Student: The target is an ASPIC/UnbV domain-containing protein from Pseudomonadota: MSGSGGSYLGPDSPSDSCATLRFDTQLASPKAQVIAGLQVGDILDIAFGQGGNQVVVALWNGAEAGGIVDPHLNQLRNCMNQNEQFQARVLNISGGQVRVRVYHV

The starting binder is a nanobody, numbered sequentially rather than by an antibody scheme: QVQLVESGGGLVQAGGSLRLSCAASGFTIGSYIMAWFRRAPGKEREFVAAILWGSRSQYYADSVKGRFTISRDHAKNTVSLQMNSLRPEDTAVYYCAAIQGIGGTVSSEENYAYWGQGTRVTVSA

A model of the two together, with the target as the first chain:
Amino acid sequence: MSGSGGSYLGPDSPSDSCATLRFDTQLASPKAQVIAGLQVGDILDIAFGQGGNQVVVALWNGAEAGGIVDPHLNQLRNCMNQNEQFQARVLNISGGQVRVRVYHV
Amino acid sequence: QVQLVESGGGLVQAGGSLRLSCAASGFTIGSYIMAWFRRAPGKEREFVAAILWGSRSQYYADSVKGRFTISRDHAKNTVSLQMNSLRPEDTAVYYCAAIQGIGGTVSSEENYAYWGQGTRVTVSA
């Protein structure tokens, strides 16, 4: 992870890290009826799902397309709890699987 | 703690316009979804529009697309519904609603935890 210079990278506060958080991942438990309408390049909204602040989902036209289950999930949740907003762009759709890029807006 | 107060309802002639407002308080999390629902006399409450708090993403029922616009005012912590080209079938009590996390779709009223008391809109022929 880091070797990026002399700055402190400790766990103090995820201040600037939210603005630069970006990662590619595959939607978990994709919802067939929702993803049938997706195309590469479409933009999904990142939101909390059921269960309070634990589950993060990607929405297409206001409907859950699938979940975010990824090593970045804890960082993503922390940023969303700080009122930071994220979207996901569809990168690839193949065989009922949807790969997206999650990014800060 | 969350409180939603609607305003701006009234009587308007068909073809006219009206702007509803919903003042929100108690929000501390930016992933909230704000929505408008309406209940016409003798009918079930139905979805009108939704917007993510802090996002520009907007969702509309097919019956209002192109005529209604949902928007937010960050400084006033309010959500508005601009209603243009009103028709008699738009007559209803309009409710503001909010949800922190979504279970399925933004258009399902059972997903929303917080509700205002409603503001009445009457569209005369």
């Amino acid at each position: 992870m880091s070797g990026s210079g002399g700055s402190y990278l400790g766990p103090d506060s995820p201040s600037d890290s939210c603005a630069t958080l970006r990662f590619d991942t595959q939607l978990a438990s994709p919802k067939a009826q929702v993803i049938a309408g997706l195309q590469v390049g479409d933009i999904l909204d990142i939101a909390f799902g059921q269960g309070g602040n634990q589950v993060v989902v990607a929405l297409w036209n206001g409907a859950e397309a699938g979940g975010i289950v990824d090593p970045h999930l804890n960082q993503l949740r922390n940023c969303m709890n700080q009122n930071e907003q994220f979207q996901a762009r569809v990168l690839n759709i193949s065989g009922g699987q949807v790969r997206v890029r999650v990014y800060h807006v | 703690q969350v409180q939603l107060v609607e305003s701006g309802g009234g009587l308007v002639q068909a073809g006219g316009s009206l702007r509803l407002s919903c003042a929100a308080s108690g929000f501390t999390i930016g992933s909230y979804i704000m929505a408008w629902f309406r209940r016409a006399p003798g009918k079930e409450r139905e979805f009108v529009a939704a917007i993510l708090w802090g996002s520009r993403s907007q969702y509309y029922a097919d019956s209002v697309k192109g005529r209604f616009t949902i928007s937010r005012d960050h400084a006033k912590n309010t959500v508005s519904l601009q209603m243009n080209s009103l028709r008699p079938e738009d007559t209803a009590v309009y409710y503001c609603a909010a949800i922190q996390g979504i279970g399925g779709t933004v258009s399902s009223e059972e997903n929303y935890a917080y509700w205002g008391q409603g503001t009445r809109v009457t569209v005369s022929a």

Where do they meet?

Tutor: Nothing here is measured: all structures and effects on binding are a model's predictions. The site spans target strands and loops around D45 to Q50 and L59 to E64, plus the loop holding N83. The binder's CDR3 pairs its backbone with target F48, Q50, G62 and E64. CDR2 hydrogen-bonds to target D45, while CDR1 reaches target F48 and N83.

Student: The first mutant has Y to Q at position 59 and I to L at position 102. What happens?

Tutor: Binder Y59 hydrogen-bonds to target D45 and rests against N61 and G62. Binder I102 pairs its backbone with target F48 and Q50 and contacts L59. The mutant ranks far worse and cannot be placed reliably. Losing the aromatic ring or moving the aliphatic branch could each spoil the fit.

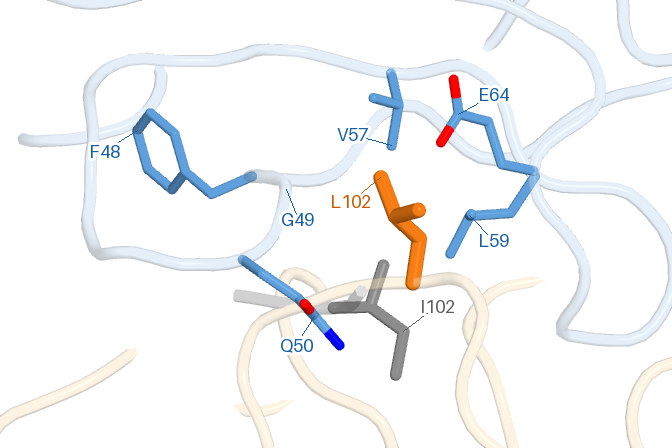
I to L at position 102 is shown with the old side chain gray, the new one orange, and target residues including F48, Q50 and L59 blue. Only one of the repeated predictions is pictured each time, with dashes for its possible hydrogen bonds; the text follows the consensus of the predictions, so the two can differ.

Student: What about Q to W at position 100, G to T at position 103 and V to Y at position 106?

Tutor: Binder Q100 grazes target F48 and N53, binder G103 grazes target Q50, and binder V106 lies against target G62, bonded backbone to backbone. The predicted effect is strongly negative. No dependable complex emerges, perhaps because the combined bulk disrupts CDR3's pairing.

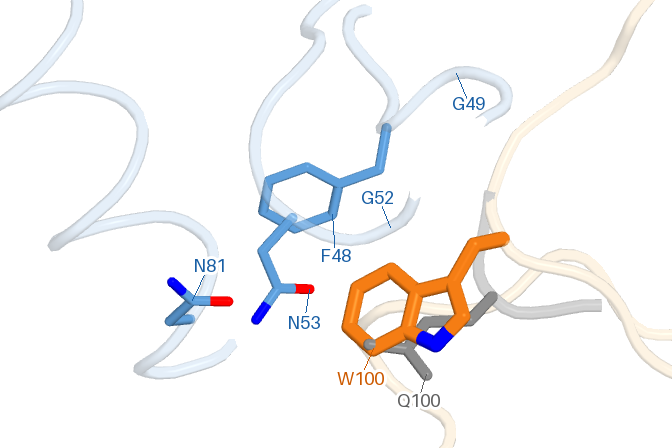
Q to W at position 100 appears with target F48, G52 and N53.

Student: And S to L at position 31 with G to F at position 104?

Tutor: Binder S31 contacts target F48, and binder G104 pairs with the backbone of target E64. This ranks much worse, with no trustworthy placement. The loop may need glycine's flexibility, although the leucine could also be responsible.

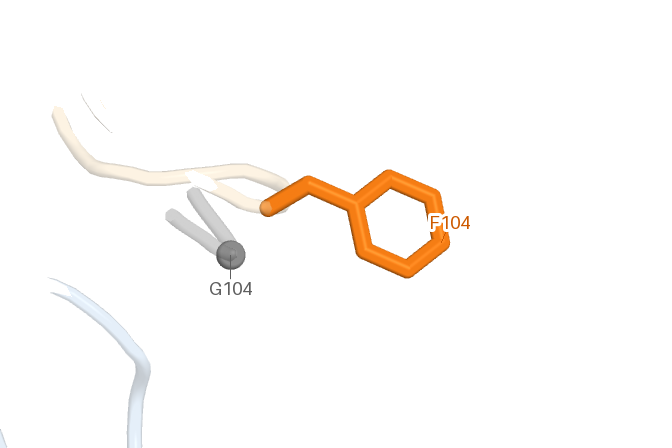
G to F at position 104 is shown with no target residue near enough to draw.

Student: How do G to N at position 54 and I to V at position 102 fare?

Tutor: Binder G54 only brushes target Q85, while I102 has its backbone bonds and its contact with target L59. The modelled interface improves, so this becomes the parent sequence. V102 keeps those interactions, and N54 brushes target N83 and Q85. The binder shifts, bringing its W53 against target F48 and M80, while its G30 loses a bond to target N83 and its S31 leaves F48. Valine keeps isoleucine's beta branch, which suits an extended backbone, and its smaller size may permit the shift, but neither substitution is isolated.

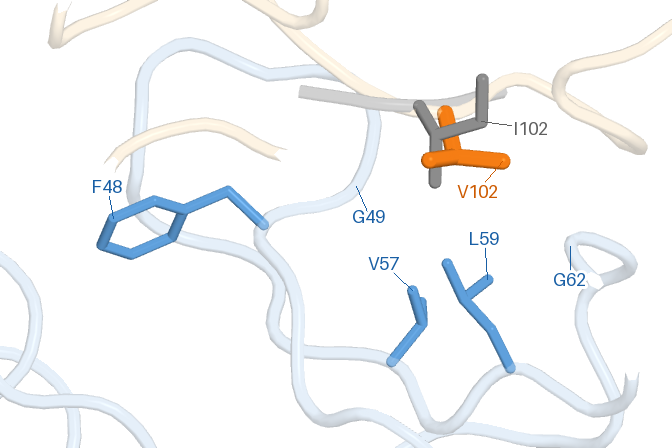
I to V at position 102 appears with target F48, L59 and G62.

Student: From that parent, what of S to E at position 57 and G to E at position 101?

Tutor: Binder S57 touches and hydrogen-bonds to target D45, and binder G101 skims target F48, G49 and Q50. The pair is expected to reduce affinity sharply, and the binding geometry becomes uncertain. Glutamate at 57 plausibly repels D45, while at 101 it may crowd the target loop.

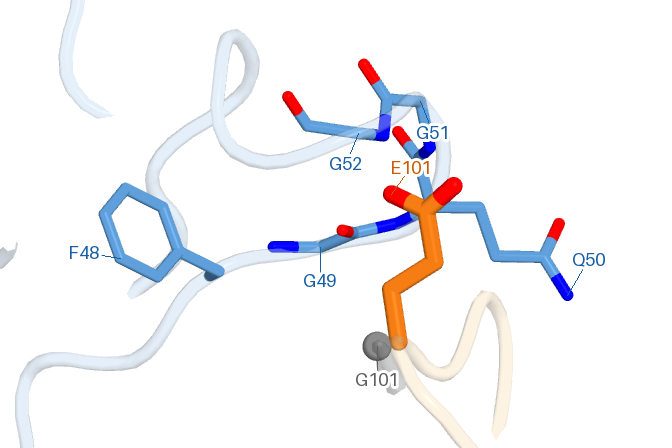
G to E at position 101 is overlaid on the earlier design's pose, beside target F48 through G52.

Student: What about N to Q at position 54 and S to D at position 55?

Tutor: Binder N54 lightly meets target N83 and Q85, and binder S55 has no consistent partner. The mutant ranks worse and has no reliable placement. Such faint starting contacts do not explain why.

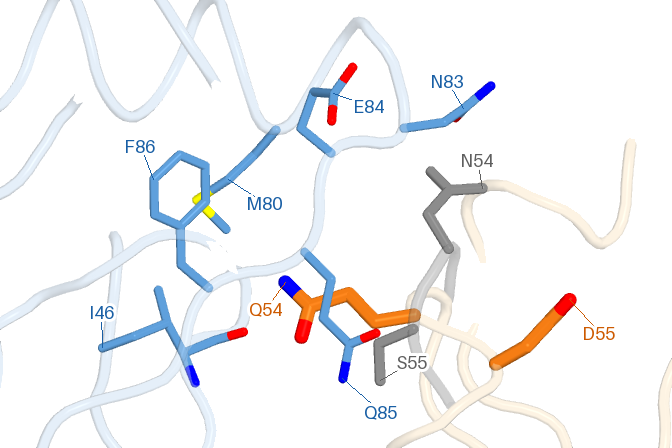
N to Q at position 54 and S to D at position 55 are overlaid on the earlier design's pose, near target N83, E84 and Q85.

Student: Suppose we take L to H at position 52, S to H at position 57 and Y to S at position 59?

Tutor: Binder L52 grazes target D45, A47 and L59, while binder S57 and Y59 both hydrogen-bond to D45. The predicted effect is heavily negative, leaving no convincing arrangement. Dismantling the hydroxyl bonds to D45 is a likely contributor.

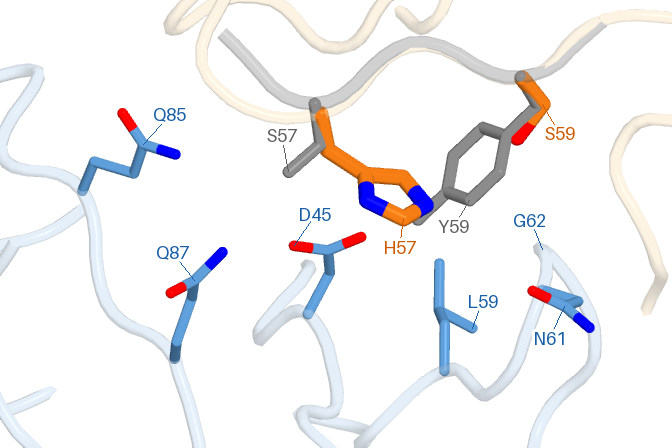
Y to S at position 59 and S to H at position 57 appear with target D45, N61 and G62.

Student: And N to Y at position 54 with G to S at position 103?

Tutor: Both old residues make only glancing contact, N54 with target N83 and Q85, and G103 with target Q50. This mutant is expected to enhance affinity and becomes the parent sequence. Y54 lies against target A47 and F48 and hydrogen-bonds to the F48 backbone, while S103 meets target Q50. Binder Q100 gains contact with target G52, though binder W53 leaves target F48 and M80. Tyrosine probably suits this patch by offering both a ring and a hydroxyl, but the serine may share the credit.

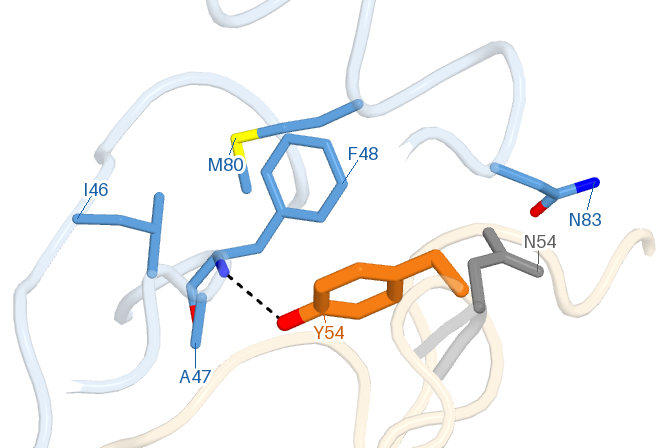
N to Y at position 54 appears with target A47, F48 and M80.

Student: What follows from I to L at position 33, S to V at position 57 and T to S at position 105?

Tutor: Binder I33 has no stable target contact, and S57 now only skims target D45 and Q85. Binder T105 touches target A63 and bonds to the G62 backbone. The mutant ranks better, and all three substitutions enter the parent sequence. V57 settles against D45 and Q85, S105 keeps A63 without the bond, and L33 stays off the interface. Binder S31 gains a hydrogen bond to target N53. Valine may fill space that serine leaves open, though its share cannot be separated.

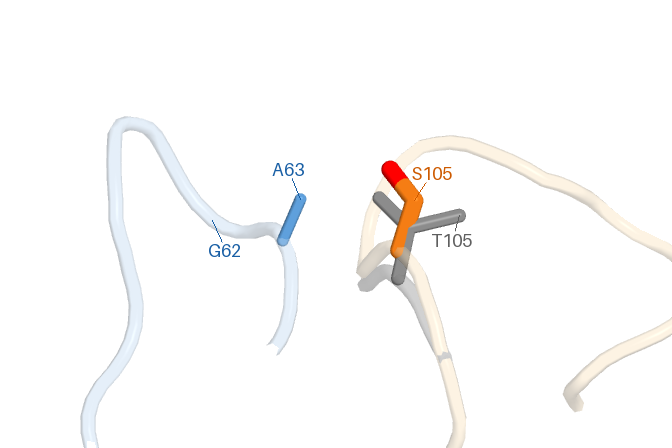
T to S at position 105 appears with target G62 and A63.

Student: How about L to R at position 52 and S to E at position 55?

Tutor: In this parent, binder L52 rests on target A47 and binder S55 on target Q85. The modelled interface deteriorates badly, with no credible placement. Arginine may be a poor partner for nonpolar A47, and glutamate may be unwelcome near target E84.

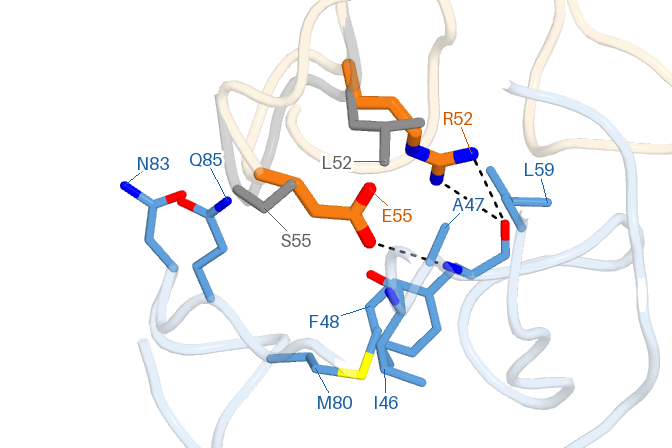
S to E at position 55 and L to R at position 52 appear with target A47, L59 and Q85.

Student: And S to P at position 31 with S to M at position 55?

Tutor: Binder S31 touches target F48 and bonds to N53, while binder S55 meets target Q85. The predicted effect is negative. P31 keeps F48 and M55 keeps Q85, but proline has no hydroxyl and the N53 bond disappears. Binder Y54 trades target A47 for N83, binder V57 leaves Q85, and binder I99 gains target Q50. The losses apparently outweigh the gains.

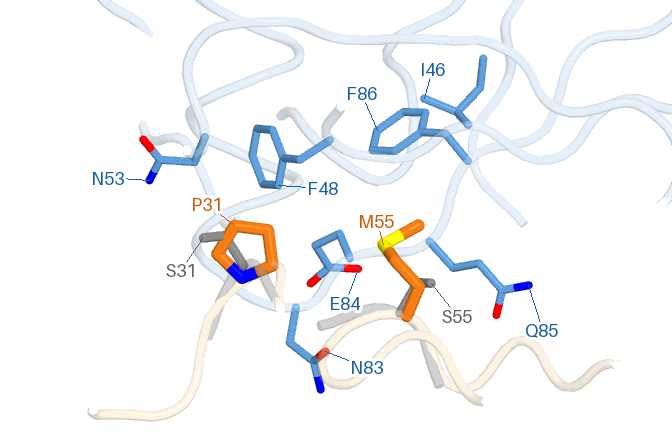
S to M at position 55 and S to P at position 31 appear with target F48, N53 and Q85.

Student: What do S to D at position 55 and S to M at position 105 do?

Tutor: These serines contact target Q85 and A63, respectively. The mutant ranks far worse. M105 retains A63, but D55 has no steady partner. Binder S31 loses target F48 and N53, and binder Y54 loses A47, although binder W53 gains A47 and F48 and binder L52 gains target L59. Repulsion between aspartate and target E84 might be displacing CDR2.

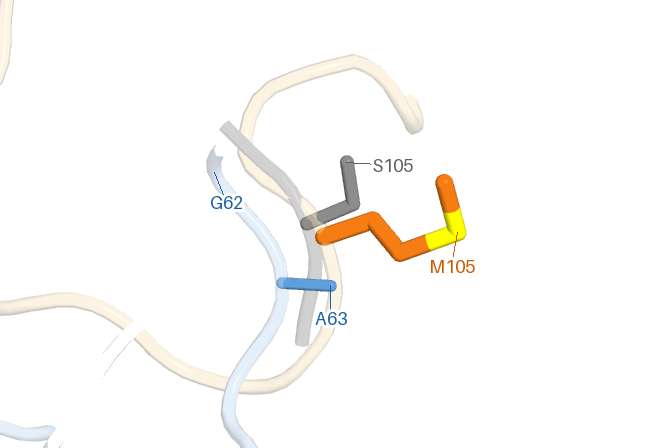
S to M at position 105 appears with target G62 and A63.

Student: What about S to G at position 55 and G to Y at position 104?

Tutor: Binder S55 sits against target Q85, and binder G104 pairs with target E64. A large reduction in affinity is expected. Y104 preserves the backbone bond, but G55 loses Q85. Again, binder S31 loses its partners and target A47 passes from binder Y54 to W53. W53 also gains target F48, and Y54 gains Q85. Serine 55 may help position CDR2, though a cost from tyrosine remains possible.

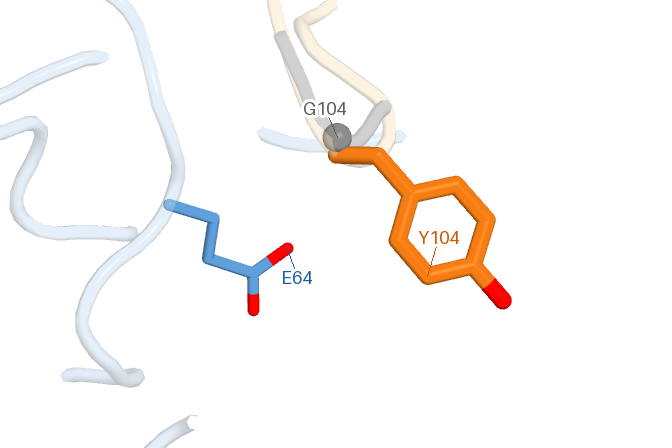
G to Y at position 104 appears with target E64.

Student: And Y to S at position 54 with V to S at position 57?

Tutor: Binder Y54 covers target A47 and F48 and bonds to the latter's backbone, while binder V57 contacts target D45 and Q85. The modelled interface deteriorates greatly. Binder S54 and R56 bond to Q85, but S57 only grazes its partners, and binder S31 and S55 lose theirs. New polar bonds seemingly cannot replace the lost packing.

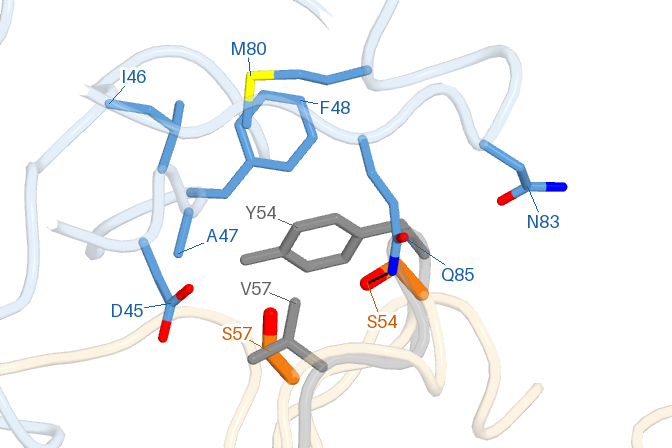
Y to S at position 54 and V to S at position 57 appear with target D45, A47, F48 and Q85.

Student: How do S to T at position 31 and S to F at position 105 compare?

Tutor: Binder S31 meets target F48 and bonds to N53, and binder S105 touches target A63. The ranking is essentially unchanged, so the parent sequence stays. T31 touches both partners without the hydrogen bond, F105 keeps A63, and the backbone of binder G104 gains a bond to target E64. Position 105 seems to have room for bulk, unless opposing effects cancel.

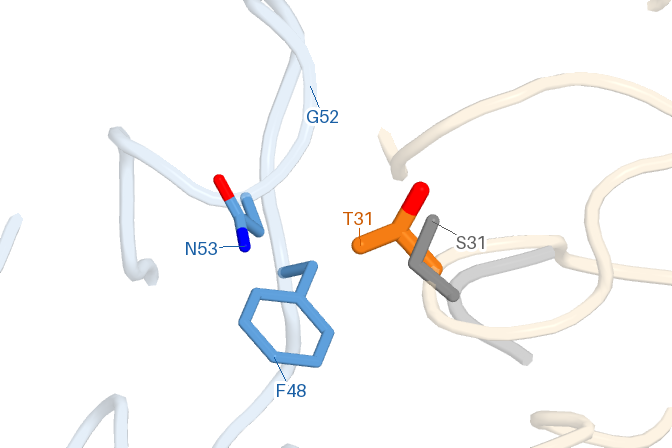
S to T at position 31 appears with target F48, G52 and N53.

Student: What about L to M at position 52 and Y to W at position 54?

Tutor: Both old residues contact target A47, and Y54 also touches F48 and bonds to its backbone. The predicted effect is strongly negative. M52 adds target L59, and W54 still covers A47 and F48, but the hydrogen bond is gone. Binder Y59 loses target N61, while binder S31 gains packing against target N53. Tyrosine's hydroxyl may matter more than a larger ring, although methionine could contribute to the loss.

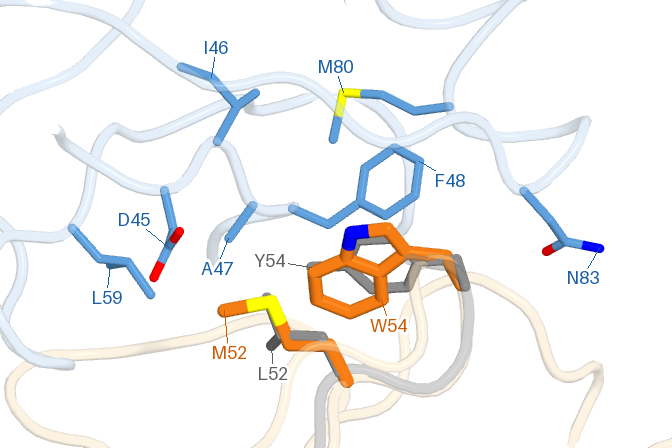
Y to W at position 54 and L to M at position 52 appear with target A47, F48 and L59.

Student: Which design is best overall?

Tutor: It carries I to L at position 33, G to Y at position 54 by way of N, S to V at position 57, I to V at position 102, G to S at position 103 and T to S at position 105. It ranks far better than the start, with a confidently predicted interface: QVQLVESGGGLVQAGGSLRLSCAASGFTIGSYLMAWFRRAPGKEREFVAAILWYSRVQYYADSVKGRFTISRDHAKNTVSLQMNSLRPEDTAVYYCAAIQGVSGSVSSEENYAYWGQGTRVTVSA

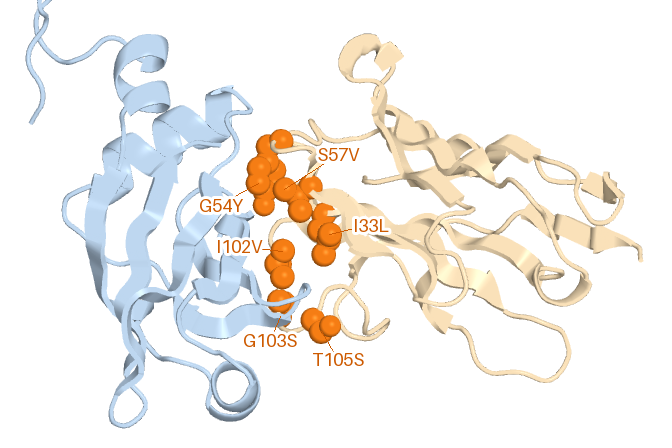
The final complex shows the target in pale blue and the binder in pale orange, with side chains that differ from the start as orange spheres.

Student: So what does this target want from a binder?

Tutor: The predictions favor a CDR3 whose backbone pairs with target F48, E64 and G62 through binder V102, G104 and V106, with small residues at 101 and 103. In CDR2, they favor tyrosine at 54 for target A47 and F48, tyrosine at 59 for target D45, leucine at 52, valine at 57, and serine at 55 beside target Q85. A small hydroxyl-bearing residue suits position 31, while 105 appears more permissive.

Because the substitutions come in groups, the warnings are inferences: avoid acidic residues at 55, 57 and 101, arginine or histidine at 52, aromatic rings at 104, and replacing either of those tyrosines.